# Shaping a minibinder for a response regulatory domain

The target is a response regulatory domain-containing protein from unclassified Chloroflexota, possibly one domain of a larger chain. Its site is mostly helical and hydrophobic, with a few charged side chains.

Target sequence: MVSLFLFWVEMRVVVFTGSRELSQNISLVLKMRWPELSLIEVSEAREAIELIHRQSPHVVILHFHPDAGDCPDLISQIRSFSDVPIIVLSKSQDVMDKVRVLEMGADDWIDPSSVPMEFIAKVNAILRRCPPTIITPSPLSSVAD

Starting binder, 63 residues: PSREERIAELTFRIGGATRRIEFGLKELKENFKLTDAQIVFVKDMTAASIADKENYVKRLAAQ

Predicted structure:
């Protein structure tokens, strides 16, 4: 039975990037579908690992630059402790870059210049395969549990 | 929480979400070169989502 009464999912996202503009654009796009989005931008791998542990995000977005080359190591580190959905954003046209990140455990690869609706659709598709934890209202009395 | 407190909380969340969506649509239109059809698609998606949540709160209030 599909629930027609689920309220907006409070979507928790960690974005690994050195680009504030990219992070702001991701937030803008995702808020159209998930208006109660919680997005945290990080630019350091150690901080990203800590946030994934502490915040249990629904999706992790990794901005991969072809020249940097550090994304596969971060994916491997995340996979050592988490099955969280990982989407890689990259302009790379090298098919082997795509193969490497998917083999290391990324769930999808998106060109950051793609249209916003494609990005939303890909995130939706991942969440259908890896549903988030049931989101409860934030009631005053049940927080103590 | 009481039924009245739940209605007030959900109503507050709908208002906040509506304002964020309205602001985001303006920025989306400015920051991306969307076609008219793409703008209509996003507007329809967001309006339907807001309407569904408003209807849920109305049903809760009527019980």
């Amino acid at each position: 039975m599909v629930s027609l009464f689920l309220f907006w999912v409070e979507m928790r996202v960690v974005v690994f990037t050195g680009s504030r503009e990219l992070s702001q654009n991701i937030s803008l796009v995702l808020k159209m579908r998930w208006p109660e989005l919680s997005l945290i931008e990080v630019s350091e791998a150690r901080e990203a690992i800590e946030l994934i542990h502490r915040q249990s995000p629904h999706v992790v977005i990794l901005h991969f630059h072809p020249d940097a080359g550090d994304c596969p190591d971060l994916i491997s580190q995340i996979r050592s402790f988490s099955d969280v959905p990982i989407i890689v954003l990259s302009k790379s046209q090298d098919v082997m870059d795509k193969v490497r990140v998917l083999e290391m455990g990324a769930d999808d690869w998106i060109d950051p210049s793609s249209v916003p609706m494609e990005f939303i659709a890909k995130v939706n598709a991942i969440l259908r395969r890896c549903p988030p934890t049931i989101i409860t209202p934030s009631p005053l009395s049940s927080v103590a549990d | 929480p009481s039924r009245e407190e739940r209605i007030a909380e959900l109503t507050f969340r709908i208002g906040g979400a509506t304002r964020r969506i309205e602001f985001g649509l303006k920025e989306l239109k400015e920051n991306f070169k969307l076609t008219d059809a793409q703008i209509v698609f996003v507007k329809d998606m967001t309006a339907a989502s807001i309407a569904d949540k408003e209807n849920y709160v109305k049903r809760l209030a009527a019980q």

Initially, the binder's first helix runs along target F7, W8, P35, L28 and P116, while its second meets target M117, M32, R33 and F7. Below, target residues are always marked as such; all others are the binder's.

All structures and outcomes here come from computation, not from experiment. Each variant is made from the running best, and its mutations carry forward only if it improves on that design.

## Variant 1: Q38I and F41M

Are Q38I and F41M likely to harm binding?

Result: Yes, they are predicted to be very harmful. Q38 and F41, in the second helix, both rest against target M117. The variant cannot be placed reliably, so its contacts are unknown, but being hydrophobic is apparently not enough to suit this methionine.

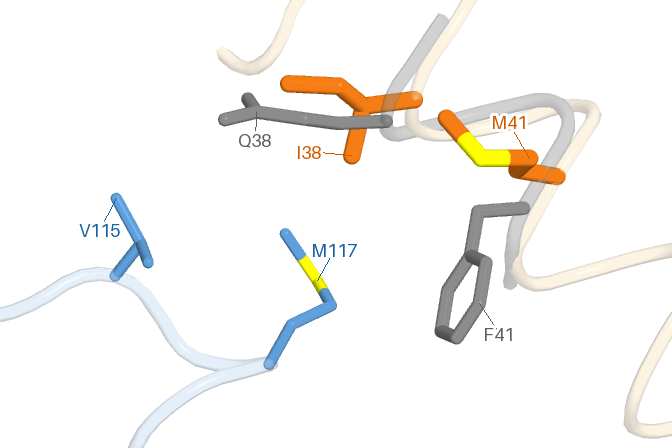
Q38I and F41M laid onto the earlier pose near target V115 and M117, with old side chains gray, new ones orange and target residues blue. Each close-up shows one of several predicted models, with close polar atoms joined by dashes; the description keeps to bonds found in a majority of the models.

## Variant 2: L10Y and M45R

Is the L10Y, M45R variant predicted to bind worse than the running best?

Result: Yes, far worse. L10 contacts target F7, and M45 lies against target M32 and R33. No dependable pose emerges; an arginine at 45 might be repelled by target R33, though the larger tyrosine could also contribute.

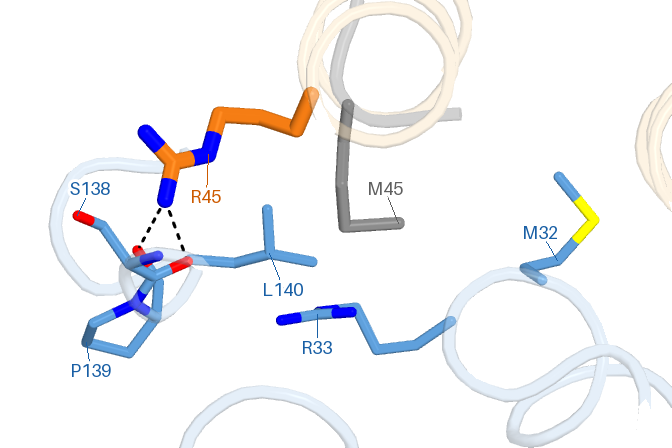
M45R with target M32, R33 and P139.

## Variant 3: G24N and L28Q

Do G24N and L28Q leave the target more firmly bound in the model?

Result: No, less firmly. N24 adds a hydrogen bond to the backbone of target K31, but the binder shifts. Q28 keeps leucine's contacts with target L28 and M32 while losing target V29 and P116, suggesting that a polar amide fills this hydrophobic patch poorly.

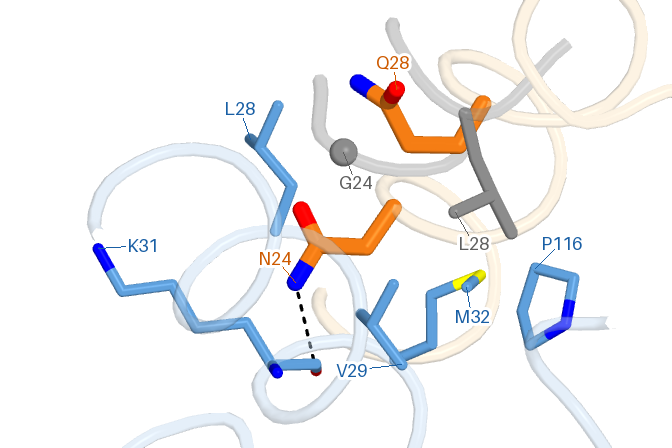
G24N and L28Q among target L28, V29, K31, M32 and P116.

## Variant 4: V42L and K53M

Are V42L and K53M likely to harm binding?

Result: No, they are predicted to help, and both carry forward. M53, in the second helix, keeps lysine's contact with target W8 and trades target F7 for target L4 and P139, a nonpolar cluster that plausibly prefers an uncharged chain. In the shifted pose, L42 retains target M117 but leaves target M32. Neither mutation can be credited alone.

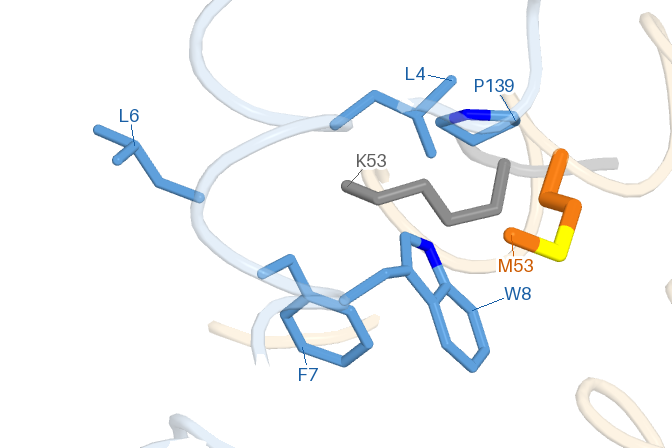
K53M beside target L4, F7, W8 and P139.

## Variant 5: P1Y and T46M

Is the P1Y, T46M variant expected to bind worse than the running best?

Result: Yes, much worse. Y1 reaches target P139 from the binder's tip, but M46 keeps only target M32, where threonine also meets target F7. Neighboring M45 loses target I120, so the longer side chain may disturb the second helix's fit.

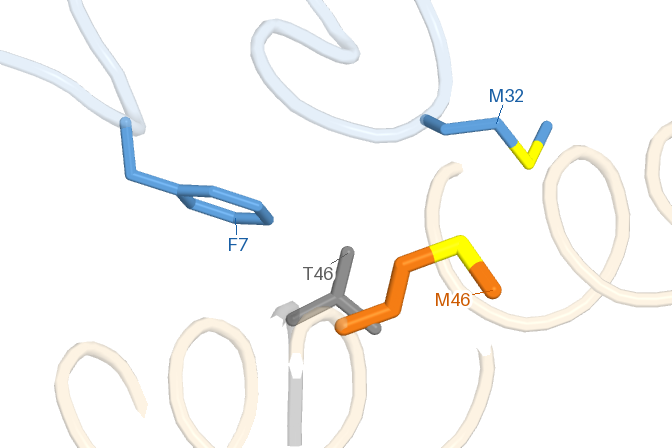
T46M with target F7 and M32.

## Variant 6: F32D and T46V

Are F32D and T46V predicted to give a firmer hold on the target?

Result: No, a far weaker one. F32, at the end of the first helix, covers target V29, S114 and P116, while T46 meets target F7 and M32. The variant's placement is uncertain, but putting a charge on a largely nonpolar patch is probably costly. Valine also removes threonine's hydroxyl.

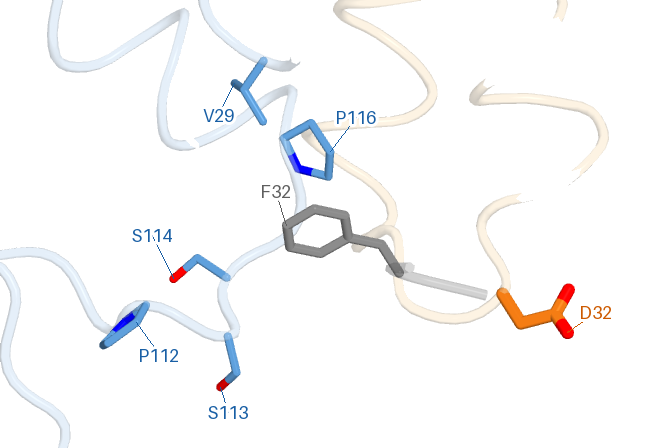
F32D laid onto the earlier pose, near target V29, S114 and P116.

## Variant 7: F32Q and E54M

Are F32Q and E54M likely to harm binding?

Result: Yes, the predicted harm is large, and no trustworthy pose is found. E54 has no stable contact with the target, so suspicion falls on losing the F32 ring, for which even an uncharged polar residue seems a poor substitute.

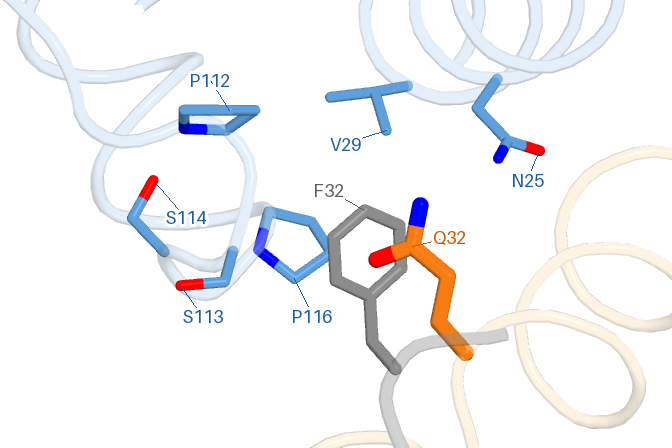
F32Q with target N25, V29, S114 and P116.

## Variant 8: L10R and R13Q

Does the L10R, R13Q variant bind worse than the running best in the model?

Result: Yes, far worse. In the first helix, R13 forms a salt bridge with target E36 and a hydrogen bond to the backbone of target W8; Q13 only grazes them. R10 gains contact with target W8 and R20 pairs with target E36, apparently without compensating.

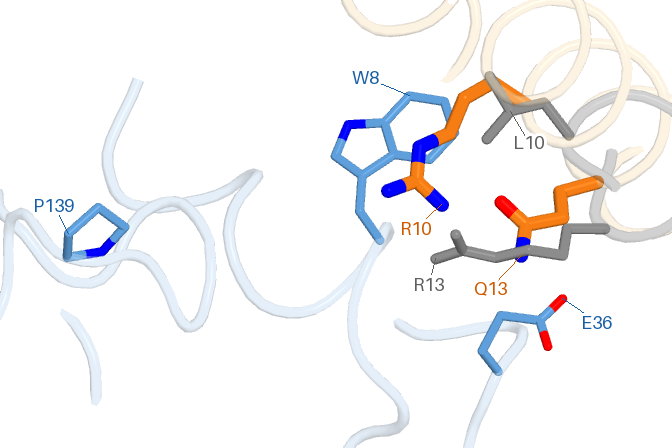
L10R and R13Q near target W8, E36 and P139.

## Variant 9: S49Y and Y56F

Would S49Y and Y56F be expected to grip the target more firmly?

Result: No, less firmly. Y49 meets target R33 in place of target F7, and as the pose shifts, T46 and I50 also lose target F7, perhaps displaced by the bulky ring. F56 lacks the hydroxyl for bonding to the backbone of target P139 and moves to target L4.

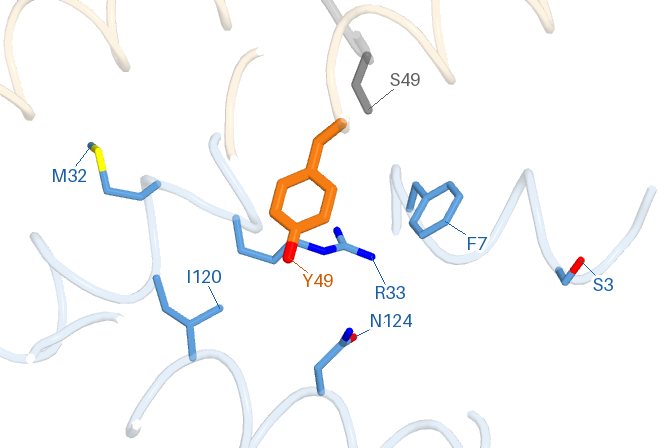
S49Y among target F7, M32, R33 and I120.

## Variant 10: S49D and Y56L

Are S49D and Y56L likely to harm binding?

Result: No, they are predicted to be beneficial, and both join the running best. D49 stays against target F7, and its backbone hydrogen-bonds to target W8. L56 gives up target P139 but keeps target L140. A short acid may suit the neighborhood of target R33, though the two mutations' effects are not separated.

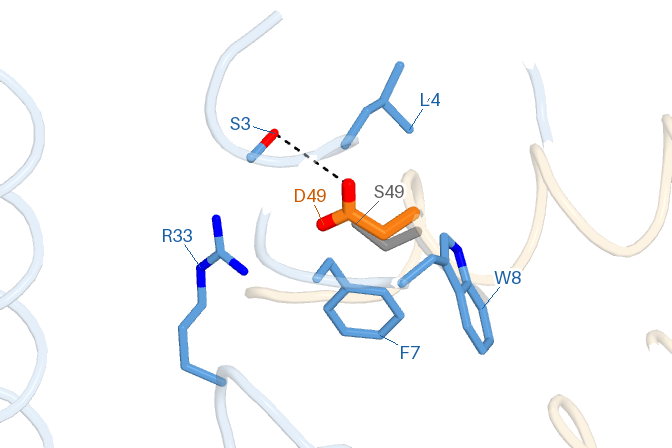
S49D beside target L4, F7, W8 and R33.

## Variant 11: G24Y and E27Q

Is the G24Y, E27Q variant predicted to bind worse than the running best?

Result: No, better, so both mutations are kept. Glycine, lacking a side chain, hardly reaches the target, whereas Y24 spreads from the first helix across target L28, K31 and M32. Q27 contacts target L28 as glutamate does. Filling the space at 24 is the likelier explanation, although it is not tested alone.

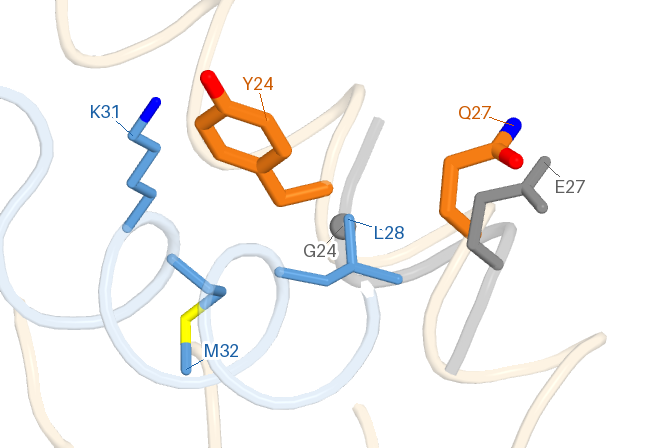
G24Y and E27Q with target L28, K31 and M32.

## Variant 12: R13K and L56Y

Do R13K and L56Y leave the target more firmly bound in the model?

Result: No, far less firmly. K13 touches target W8 but loses arginine's hydrogen bond there and its salt bridge to target E36, suggesting that charge alone cannot replace the forked guanidinium group. Y56 retains target V143 but loses target L140.

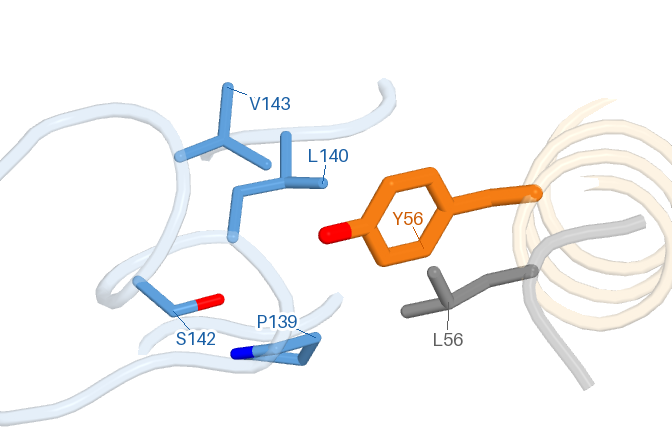
L56Y near target P139, L140, S142 and V143.

## Variant 13: D49A and L56Y

Are D49A and L56Y likely to harm binding?

Result: Yes, a large loss is predicted. In the running best, D49 now forms a salt bridge with target R33; alanine forfeits this while keeping target F7 and W8. Y56 also loses leucine's packing against target L140 and V143, so either mutation could be responsible.

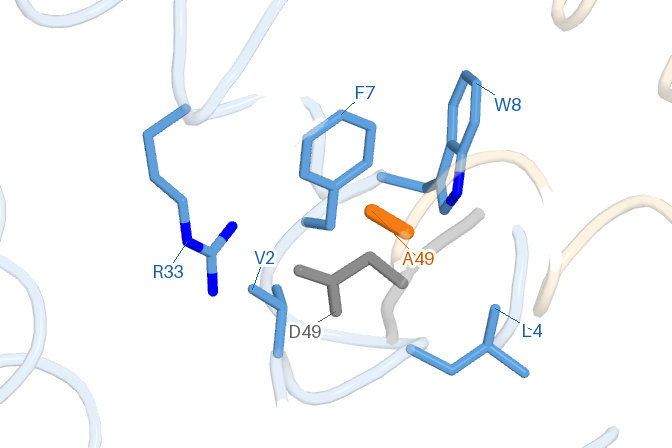
D49A with target F7, W8 and R33.

## Variant 14: L42I and M53Y

Is the L42I, M53Y variant expected to bind worse than the running best?

Result: Yes, much worse. L42 currently sits against target M32 and M117, and M53 against target W8 and P139. The model settles on no reliable arrangement; isoleucine's earlier branch or tyrosine's rigid ring may be the wrong shape.

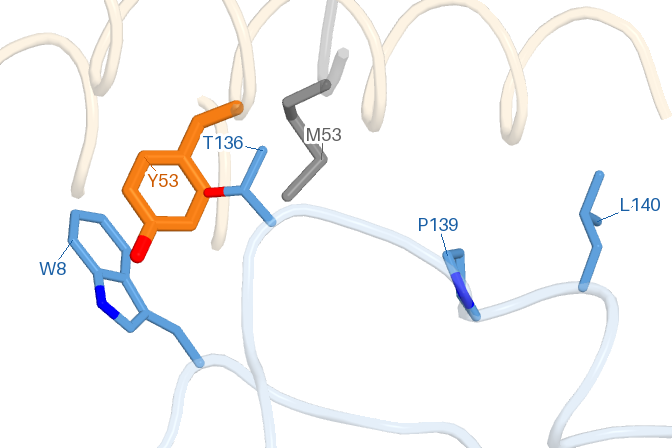
M53Y beside target W8, P139 and L140.

## Variant 15: R6K and M53L

Are R6K and M53L predicted to tighten the hold on the target?

Result: No, they loosen it greatly. Early in the first helix, R6 hydrogen-bonds to the backbone of target S142 and touches target V143, whereas the shorter lysine merely brushes target S142. L53 keeps target W8 but swaps target P139 for target L4. Both changes may loosen the target's tail.

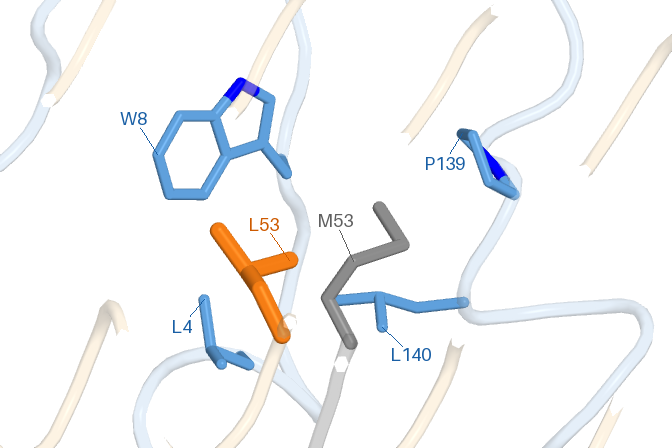
M53L among target L4, W8, P139 and L140.

## Variant 16: F23Y and D49A

Are F23Y and D49A likely to harm binding?

Result: Yes, they are predicted to be very harmful. Neither ring at 23 engages the target consistently, which points toward position 49. A49 touches target R33 but cannot pair with its charge, and loses aspartate's contacts with target F7 and W8.

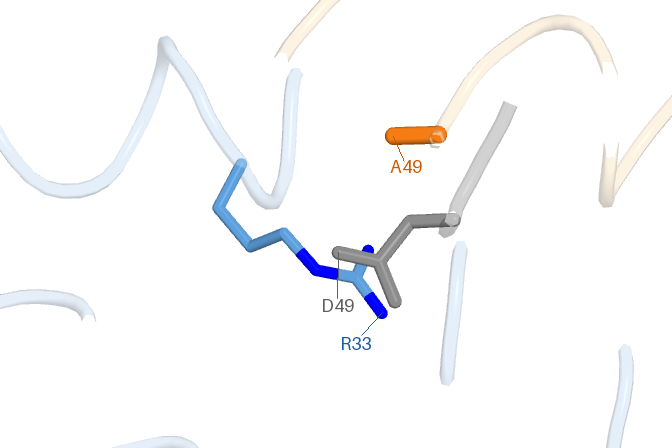
D49A near target R33, with the old binder laid onto the new pose.

## Variant 17: R13K and R20N

Does the R13K, R20N variant bind worse than the running best in the model?

Result: Yes, far worse. In a shifted pose, K13 lies against target W8 and E36, again without arginine's hydrogen bond or salt bridge. N20 loses only glancing contacts with target P35 and E36, making position 13 the more visible suspect.

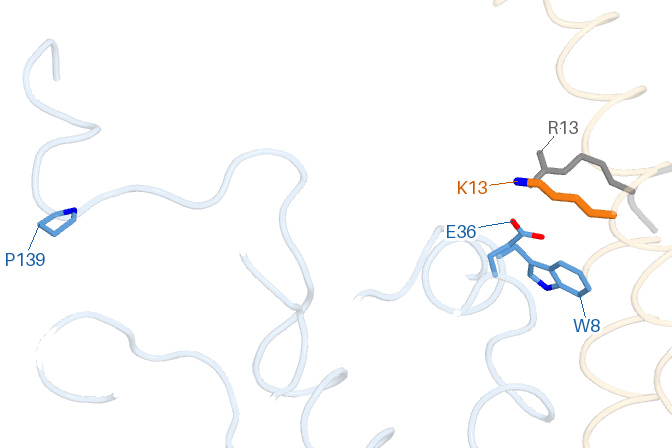
R13K with target W8, E36 and P139.

## Variant 18: D49A and R59Q

Would D49A and R59Q be expected to hold the target more firmly?

Result: No, far less firmly, and the binder's position cannot be established. R59 makes no lasting contact with the target, so removing the aspartate that pairs with target R33 is the more plausible cause, consistent with the other D49A variants.

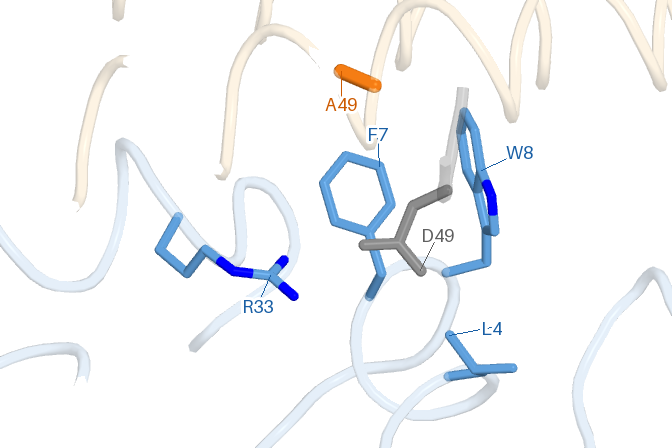
D49A laid onto the earlier pose, beside target F7, W8 and R33.

## Variant 19: R20N and F41Y

Are R20N and F41Y likely to harm binding?

Result: Yes, the predicted harm is large. Y41 meets target M117 as phenylalanine does, and N20 gives up only marginal contacts, so the local changes do not explain the drop. Elsewhere, I21 loses target F7 and P35, and L42 loses target M32.

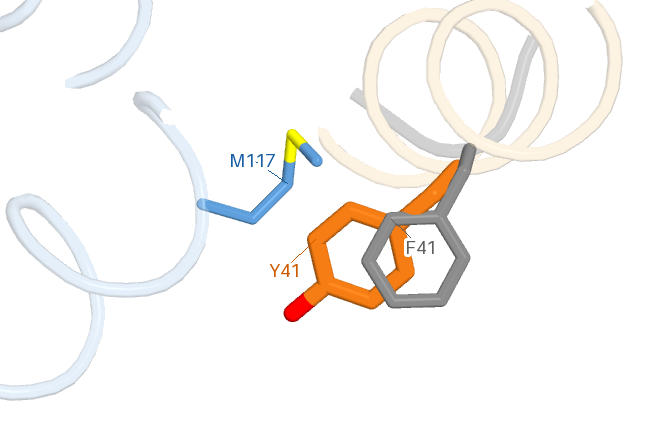
F41Y next to target M117.

## The overall best design

Final sequence: PSREERIAELTFRIGGATRRIEFYLKQLKENFKLTDAQIVFLKDMTAADIADMENLVKRLAAQ

Variant 11 is the overall best, carrying G24Y, E27Q, V42L, S49D, K53M and Y56L. It is predicted to bind far better than the starting design, and its interface is modelled with confidence.

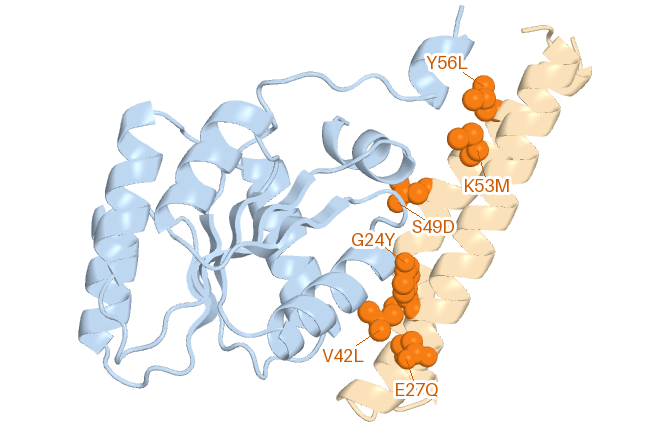
The final complex, with the target pale blue, the binder pale orange and side chains that differ from the start as orange spheres.

## What this target wants from a binder

The predictions favor broad hydrophobic coverage. On the first helix, aromatic Y24, aliphatic L28 and aromatic F32 together cover target L28, V29, M32 and P116. On the second, F41 and L42 meet target M117, compact T46 meets target F7, flexible M53 spans target W8 and P139, and L56 lies against target L140 and V143.

They also favor specific polar anchors: arginine at 13 for target E36 and W8, aspartate at 49 for target R33, and probably arginine at 6 for the backbone of target S142.

Because the mutations come in pairs, individual preferences remain inferences. With that caution, the predictions argue against polar residues at 28 or 32, replacing the arginines at 6, 13 or 20, positive charge at 45, extra bulk at 46, alanine or tyrosine at 49, and tyrosine at 53 or 56.